Engineer: The target is the glutamine amidotransferase domain of GMP synthase (GuaA) from Nitrososphaerota. The site spans helices, strands and neighboring loops, and the binder is a 76-residue minibinder.

Target sequence: MLLLVDNGSVFTKDIANTLSESDVIFEKRSFDEINPDEISNFDSYILSGRRHNDSKMNAKNSKIVLHAVSEKKKLLGICYGAEILALALGGTIRKSSTIRGEQEITSNENSLCIGKDIVFESHSYEISKLGNSLNCIAESGNCKNEIIKHKELSIYGTQFHPEMTKDGQVMIKKFAKL

Starting binder: GKVDFDEVTDSESFRELLKENYKEILANLEEYLKKFIKKFGFFDLDELKKNIEELDEEEFIDQFSFLYGQPDDEEQ

Predicted structure:
């Protein structure tokens, strides 16, 4: 069972619609509806973006990341979710220029994509330094760490919102079928 | 500590308060982290302390603003 963690993004519906189009069985829950003891009931996780900051949200998403790593479960962090993934695994975040709109990214061959894709950006913070367990596997002219991946596990983070473009939606579908 | 973040209403003011008090926060790091964890619900005091000791001032301000700053009302 895949858990879609709703962190209050205006785009969470588009994640859910993409999963439904692929006949993926999932539950969508707000971060504050997830009891800590329920996290282990799921086999995989998608962490949505955010619209508002909430420290309880940050703590919950960090626990889900650490659980997925510890139990070797697949996880996809989207924008805010990727930033929490990076922080939880020893990376850093920096404040950047606000970026909003479509952007071309270039990626190394990986399970989600290869080459050039059009994605949607909406962020004013970005992943900067990575901890030892994560690699950068995609970049753009505006952002160094467009996709991060755990060296050993099926754990990914995207600085962009894949749910908002055709190419990005393919990445979500491929992640869900890993 | 001596610095009170409860009266801050926006993310830029939060960042300015961090900048103005960076040395005080570092000198009393454990006290301020306990206040942030208690107020905002973060549980990993030892992990935060370790990560902060490796950050420069700009990185510190960005991390704390991302985690504890006021809502930006912008999609991230």
């Amino acid at each position: 069972m895949l858990l879609l963690v709703d962190n209050g993004s205006v785009f969470t519906k588009d994640i859910a619609n993409t999963l439904s189009e692929s006949d993926v069985i999932f539950e969508k829950r707000s971060f504050d509806e997830i009891n800590p003891d329920e996290i282990s009931n799921f086999d995989s996780y998608i962490l949505s973006g955010r619209r508002h900051n909430d420290s309880k949200m940050n703590a919950k998403n960090s626990k889900i990341v650490l659980h997925a790593v510890s139990e070797k479960k697949k996880l996809l962090g989207i924008c805010y979710g990727a930033e929490i993934l990076a922080l939880a695994l020893g990376g850093t975040i920096r404040k950047s220029s606000t970026i909003r709109g479509e952007q071309e990214i270039t990626s190394n061959e990986n399970s989600l994509c290869i080459g050039k894709d059009i994605v949607f950006e909406s962020h004013s913070y970005e992943i900067s330094k990575l901890g030892n367990s994560l690699n950068c596997i995609a970049e753009s002219g505006n952002c160094k760490n467009e996709i991060i991946k755990h060296k050993e596990l099926s754990i990914y983070g995207t600085q962009f919102h894949p749910e908002m473009t055709k190419d990005g939606q393919v990445m979500i579908k491929k992640f869900a079928k890993l | 500590g001596k610095v009170d973040f409860d009266e801050v209403t926006d993310s830029e003011s939060f960042r300015e308060l961090l900048k103005e008090n960076y040395k005080e926060i570092l000198a009393n790091l454990e006290e301020y982290l306990k206040k942030f964890i208690k107020k905002f619900g973060f549980f990993d005091l030892d992990e935060l302390k370790k990560n902060i000791e490796e950050l420069d001032e700009e990185e510190f301000i960005d991390q704390f603003s991302f985690l504890y700053g006021q809502p930006d009302d912008e999609e991230q």

Analyst: All structures and binding effects here are computed rather than measured, so they may be mistaken.

Engineer: Binder Phe66, in helix 3, sits against target Arg50, Tyr80, Glu83, Leu87, Ile93 and Tyr125. Would p.Phe66Arg be expected to raise or lower binding?

Analyst: Lower it sharply, most likely. The mutant has no reliably modelled placement. This largely hydrophobic pocket probably accommodates a charged side chain poorly.

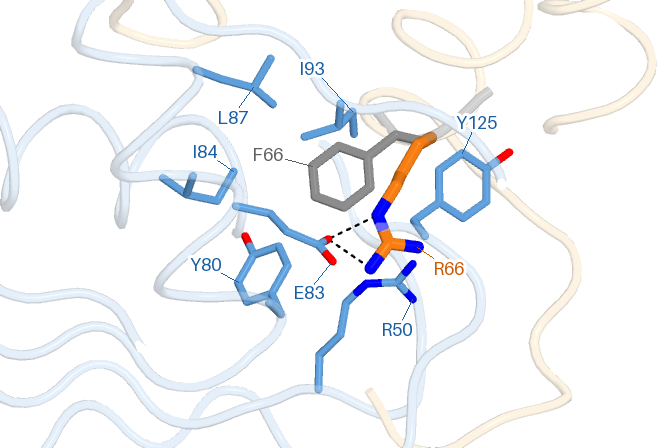
Binder p.Phe66Arg, with the old side chain gray, the new one orange, and target residues including Tyr80, Leu87 and Tyr125 blue. Only one of the repeated predictions is pictured each time, with dashes for its possible hydrogen bonds; a bond that most other predictions lack is treated as absent in the text.

Engineer: In a binder loop, Gly41 has no stable partner and Phe42 grazes target Ser62. True or false: p.Gly41Ala with p.Phe42Leu would cost binding.

Analyst: False; predicted binding improves, making this mutant the running best. Ala41 meets target Ser62, Lys63 and Leu66, its backbone hydrogen bonding to Ser62, while Leu42 rests on target Ala88. The loop may fit more snugly, though neither mutation can be credited alone.

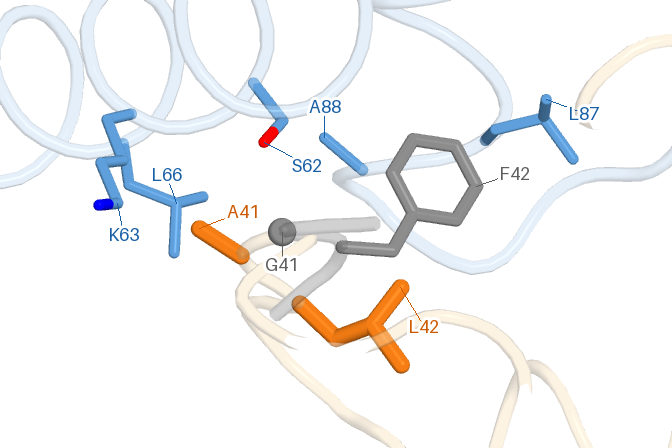
Binder p.Gly41Ala and p.Phe42Leu near target Ser62, Lys63 and Ala88, with the old binder overlaid on the new pose.

Engineer: Binder Phe66 still fills its pocket. Say whether p.Phe66Asn raises binding.

Analyst: It doesn't; predicted binding falls steeply. Asn66 reaches only target Ile93 and Tyr125, and binder Leu67 loses its backbone hydrogen bonds. A small amide probably leaves the pocket underfilled.

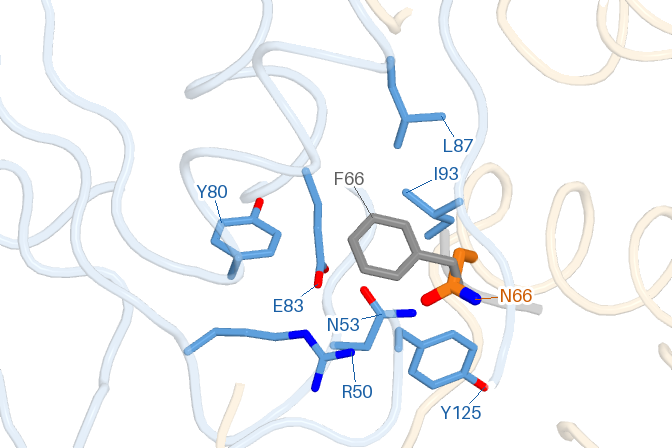
Binder p.Phe66Asn among target Tyr80, Ile93 and Tyr125.

Engineer: Glu74, in the binder's tail, forms a salt bridge with target Arg100 and hydrogen bonds with Arg51 and Ser124. How does binding shift with p.Glu74Ser?

Analyst: It isn't predicted to shift appreciably, so Glu74 stays. Ser74 touches target Thr98 and hydrogen bonds with Ser122, His123 and Ser124, perhaps offsetting the lost salt bridge.

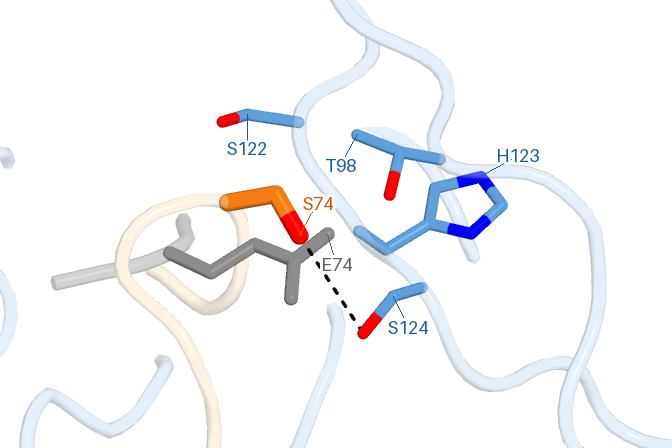
Binder p.Glu74Ser near target Thr98, Ser122, His123 and Ser124, with the old binder overlaid.

Engineer: Binder loop residue Phe43 lies against target Leu66 and Leu89, with a backbone hydrogen bond to Ala88. Rate p.Phe43Asp for binding.

Analyst: Harmful, the prediction suggests. Asp43 keeps target Ala88 and Leu89 but loses Leu66. A charge may be unwelcome beside these leucines.

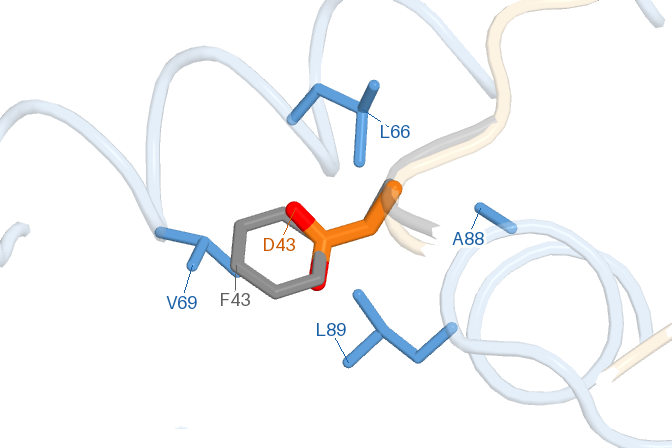
Binder p.Phe43Asp beside target Leu66, Ala88 and Leu89.

Engineer: Binder Asn51, in helix 2, hydrogen bonds to target Gly90's backbone and touches Lys129. Is p.Asn51Asp something I'd regret ordering?

Analyst: Probably; modelled binding gets worse. Asp51 holds no lasting contact. Asparagine can donate a hydrogen bond to a backbone carbonyl and aspartate cannot, which may explain the loss.

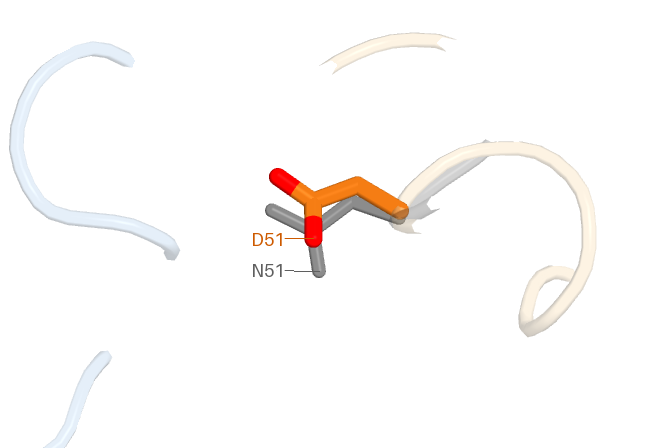
Binder p.Asn51Asp with the old binder overlaid and no target residue near enough to draw.

Engineer: Binder Leu42 rests on target Ala88. Relative to the running best, would p.Leu42Glu raise or lower binding?

Analyst: It is expected to lower it. Glu42 finds no consistent partner, and binder Ala41 lets go of target Ser62. The carboxylate probably prefers water, loosening the loop.

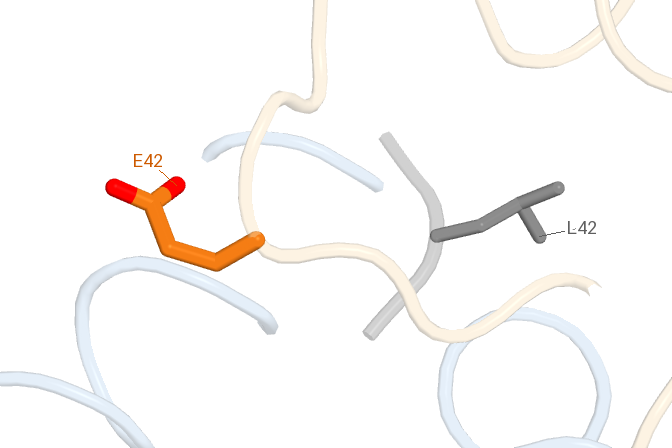
Binder p.Leu42Glu with the old binder overlaid and no target residue within drawing range.

Engineer: Back to binder Phe43, against target Leu66 and Leu89. True or false: p.Phe43Ile would cost binding.

Analyst: True, predicted binding drops. Yet Ile43 keeps those contacts and the backbone bond, and adds target Val69. The contacts don't explain this result.

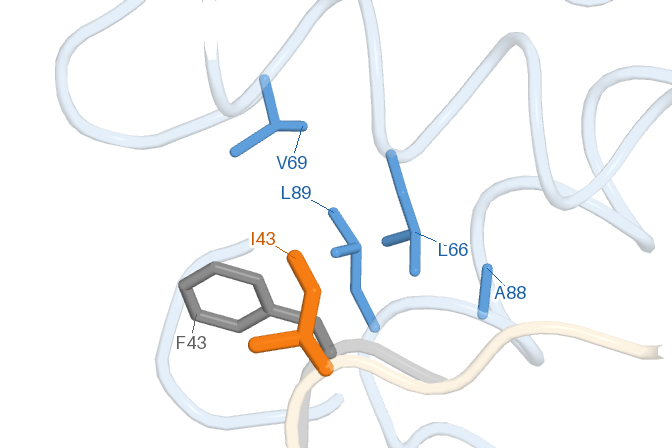
Binder p.Phe43Ile beside target Leu66, Val69 and Leu89.

Engineer: Binder loop residue Asp44 brushes target Ala88. Binder Leu67, in helix 3, touches target Asn58 and Leu87, its backbone hydrogen bonding to Asn53 and Asn58. Say whether p.Asp44Tyr with p.Leu67His raises binding.

Analyst: It doesn't; the computed loss is large. Tyr44 meets target Leu89, while His67 retains only target Leu87. Polar histidine may unseat the helix end, but either mutation could be responsible.

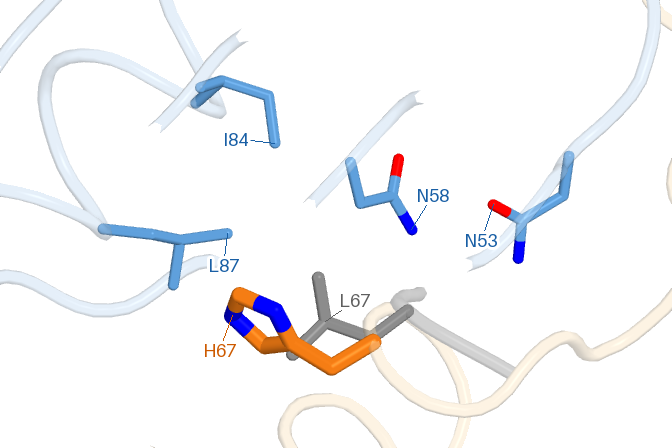
Binder p.Leu67His near target Asn53, Asn58 and Leu87.

Engineer: Binder Gln63, in helix 3, lies on target Thr92 and Ile93, hydrogen bonding to the latter's backbone. How does binding shift with p.Gln63Ser?

Analyst: It stays about level in the prediction, so Gln63 remains. Ser63 gives up the packing but preserves the hydrogen bond, which may be the more useful interaction.

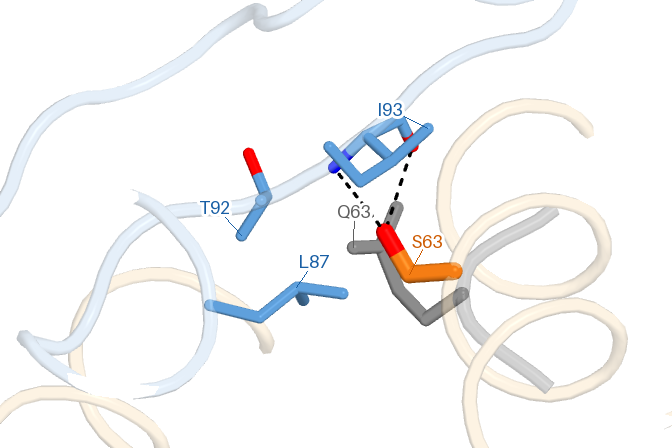
Binder p.Gln63Ser beside target Leu87, Thr92 and Ile93.

Engineer: The binder's last residue, Gln76, nestles among target Cys79, Tyr80, His123 and Tyr125, hydrogen bonding to Glu83 and the backbones of Arg50, Ser124 and Tyr125. Rate p.Gln76Tyr.

Analyst: Harmful to predicted binding. Tyr76 keeps the bond to target Arg50 but moves toward Ser9, Val10, Phe11 and His161. The ring is probably too bulky for glutamine's niche.

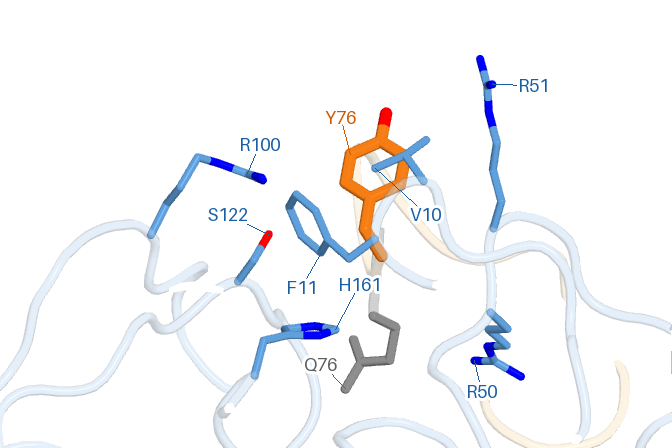
Binder p.Gln76Tyr near target Val10, Phe11, Arg50 and His161.

Engineer: Given that bond from binder Gln76 to target Glu83, would I regret ordering p.Gln76Glu?

Analyst: Probably; binding is expected to weaken. Glu76 occupies the same niche but loses that bond and sets its negative charge beside target Glu83. Repulsion is the likely cost.

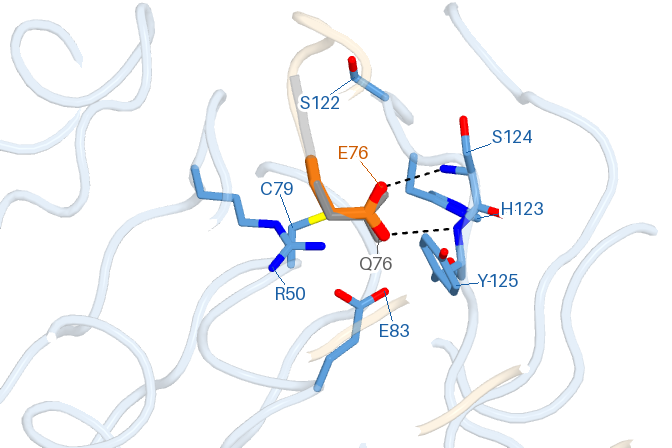
Binder p.Gln76Glu among target Cys79, Glu83, His123 and Tyr125.

Engineer: Binder Phe43 still contacts target Leu66, Ala88 and Leu89. Would p.Phe43Gln be expected to raise or lower binding?

Analyst: Raise it, most likely, and this mutant becomes the running best. Gln43 keeps target Ala88 and Leu89, while binder Phe40 shifts toward target Ser55 and Ala59. Aspartate makes the same local contacts and fares worse, so a longer, neutral polar side chain may suit this spot, though contacts alone don't settle it.

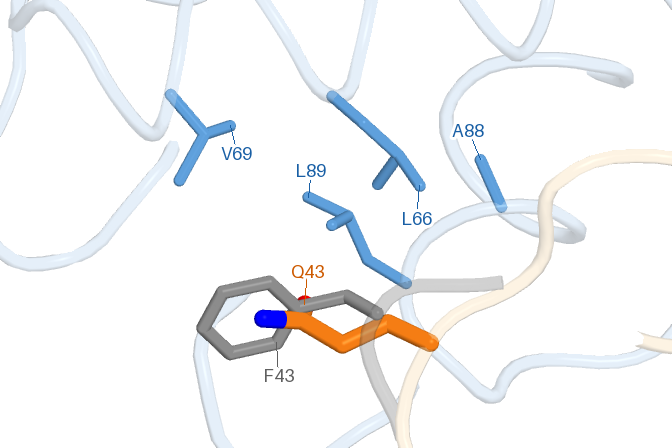
Binder p.Phe43Gln beside target Leu66, Ala88 and Leu89.

Engineer: Binder Asp62, in helix 3, touches target Arg94 and Lys95, hydrogen bonding to the latter's backbone. True or false: p.Asp62Gly would cost binding.

Analyst: True, as modelled. Gly62 loses those contacts and only skims target Tyr125. An acid probably suits this basic stretch, and glycine may also destabilize the helix.

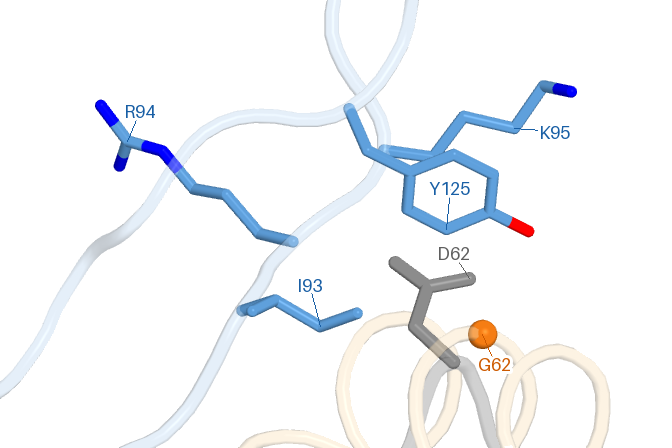
Binder p.Asp62Gly near target Arg94, Lys95 and Tyr125.

Engineer: Binder Glu54, in helix 2, forms a salt bridge with target Lys129. Say whether p.Glu54Arg raises binding.

Analyst: It doesn't; it lowers predicted binding. Arg54 hardly reaches that lysine, presumably because attraction becomes repulsion.

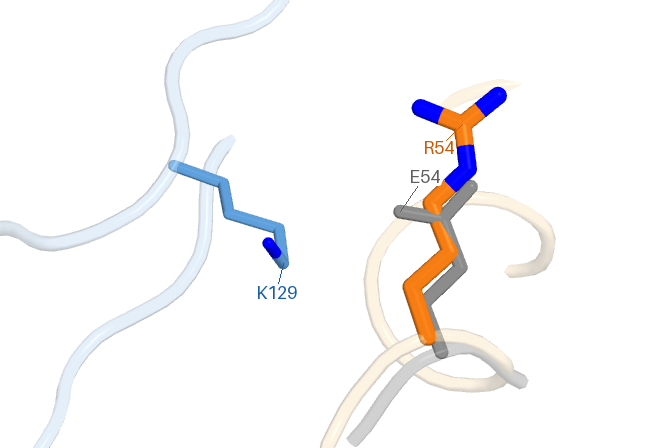
Binder p.Glu54Arg beside target Lys129.

Engineer: Binder Phe40, in helix 1, leans on target Ser55 and Ala59, its backbone bonded to Ser62. How does binding shift with p.Phe40Tyr?

Analyst: Downward, in the prediction. Tyr40 keeps those contacts and adds target Asn58, while binder Leu67 loses its packing there. The hydroxyl may crowd that spot, but this is uncertain.

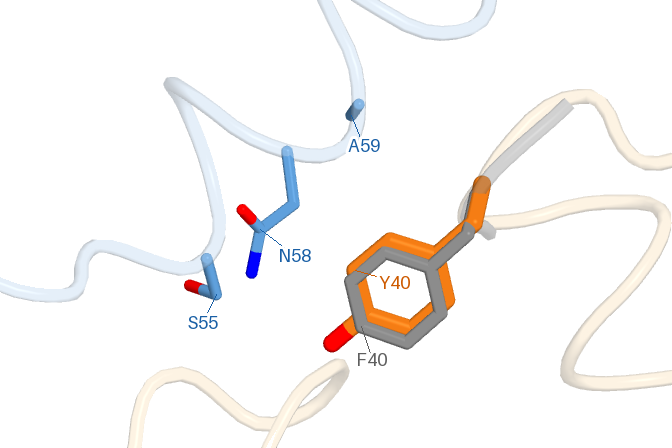
Binder p.Phe40Tyr near target Ser55, Asn58 and Ala59.

Engineer: Binder Phe66 now sits among target Tyr80, Glu83, Ile84, Leu87, Ile93 and Tyr125. Rate p.Phe66Tyr.

Analyst: Beneficial to predicted binding, so it joins the running best. Tyr66 keeps most of that packing and adds a hydrogen bond to target Glu83. Unlike arginine or asparagine, it preserves the aromatic ring, probably filling the pocket while its hydroxyl satisfies the acid.

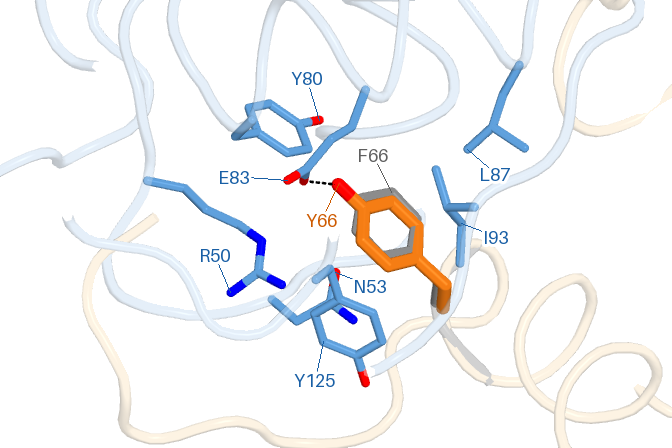
Binder p.Phe66Tyr among target Tyr80, Glu83, Leu87 and Tyr125.

Engineer: Which design is best overall?

Analyst: The one carrying p.Gly41Ala, p.Phe42Leu, p.Phe43Gln and p.Phe66Tyr. It is predicted to bind far better than the start, with a confidently modelled interface.

Final binder: GKVDFDEVTDSESFRELLKENYKEILANLEEYLKKFIKKFALQDLDELKKNIEELDEEEFIDQFSYLYGQPDDEEQ

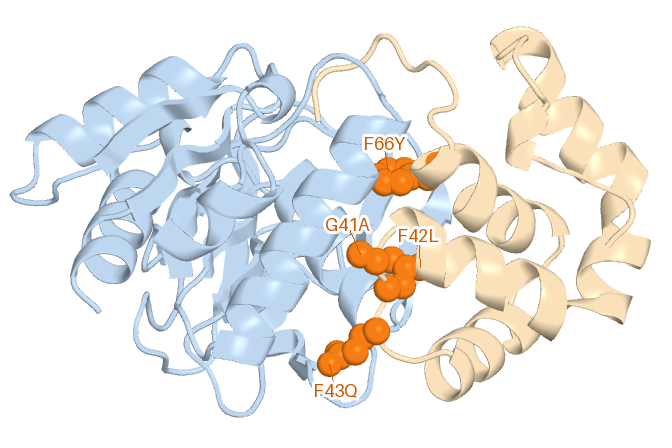
The whole final complex, with the target pale blue, the binder pale orange and side chains that differ from the start as orange spheres.

Engineer: What does this target want from a binder?

Analyst: The predictions favor an aromatic anchor at binder position 66, preferably tyrosine reaching target Glu83, with Leu67 kept beside it. They favor neutral amides at binder positions 51 and 76, and acids at 54 and 62 facing target Lys129 and the Arg94 to Lys95 stretch. Against the target's helices, they favor binder Phe40 followed by Ala41, Leu42 and Gln43. Binder positions 63 and 74 each tolerate serine.

On the binder, they argue against arginine or asparagine at 66, acids at 42, 43, 51 or 76, isoleucine at 43, arginine at 54, glycine at 62, tyrosine at 40 or 76, and Tyr44 combined with His67.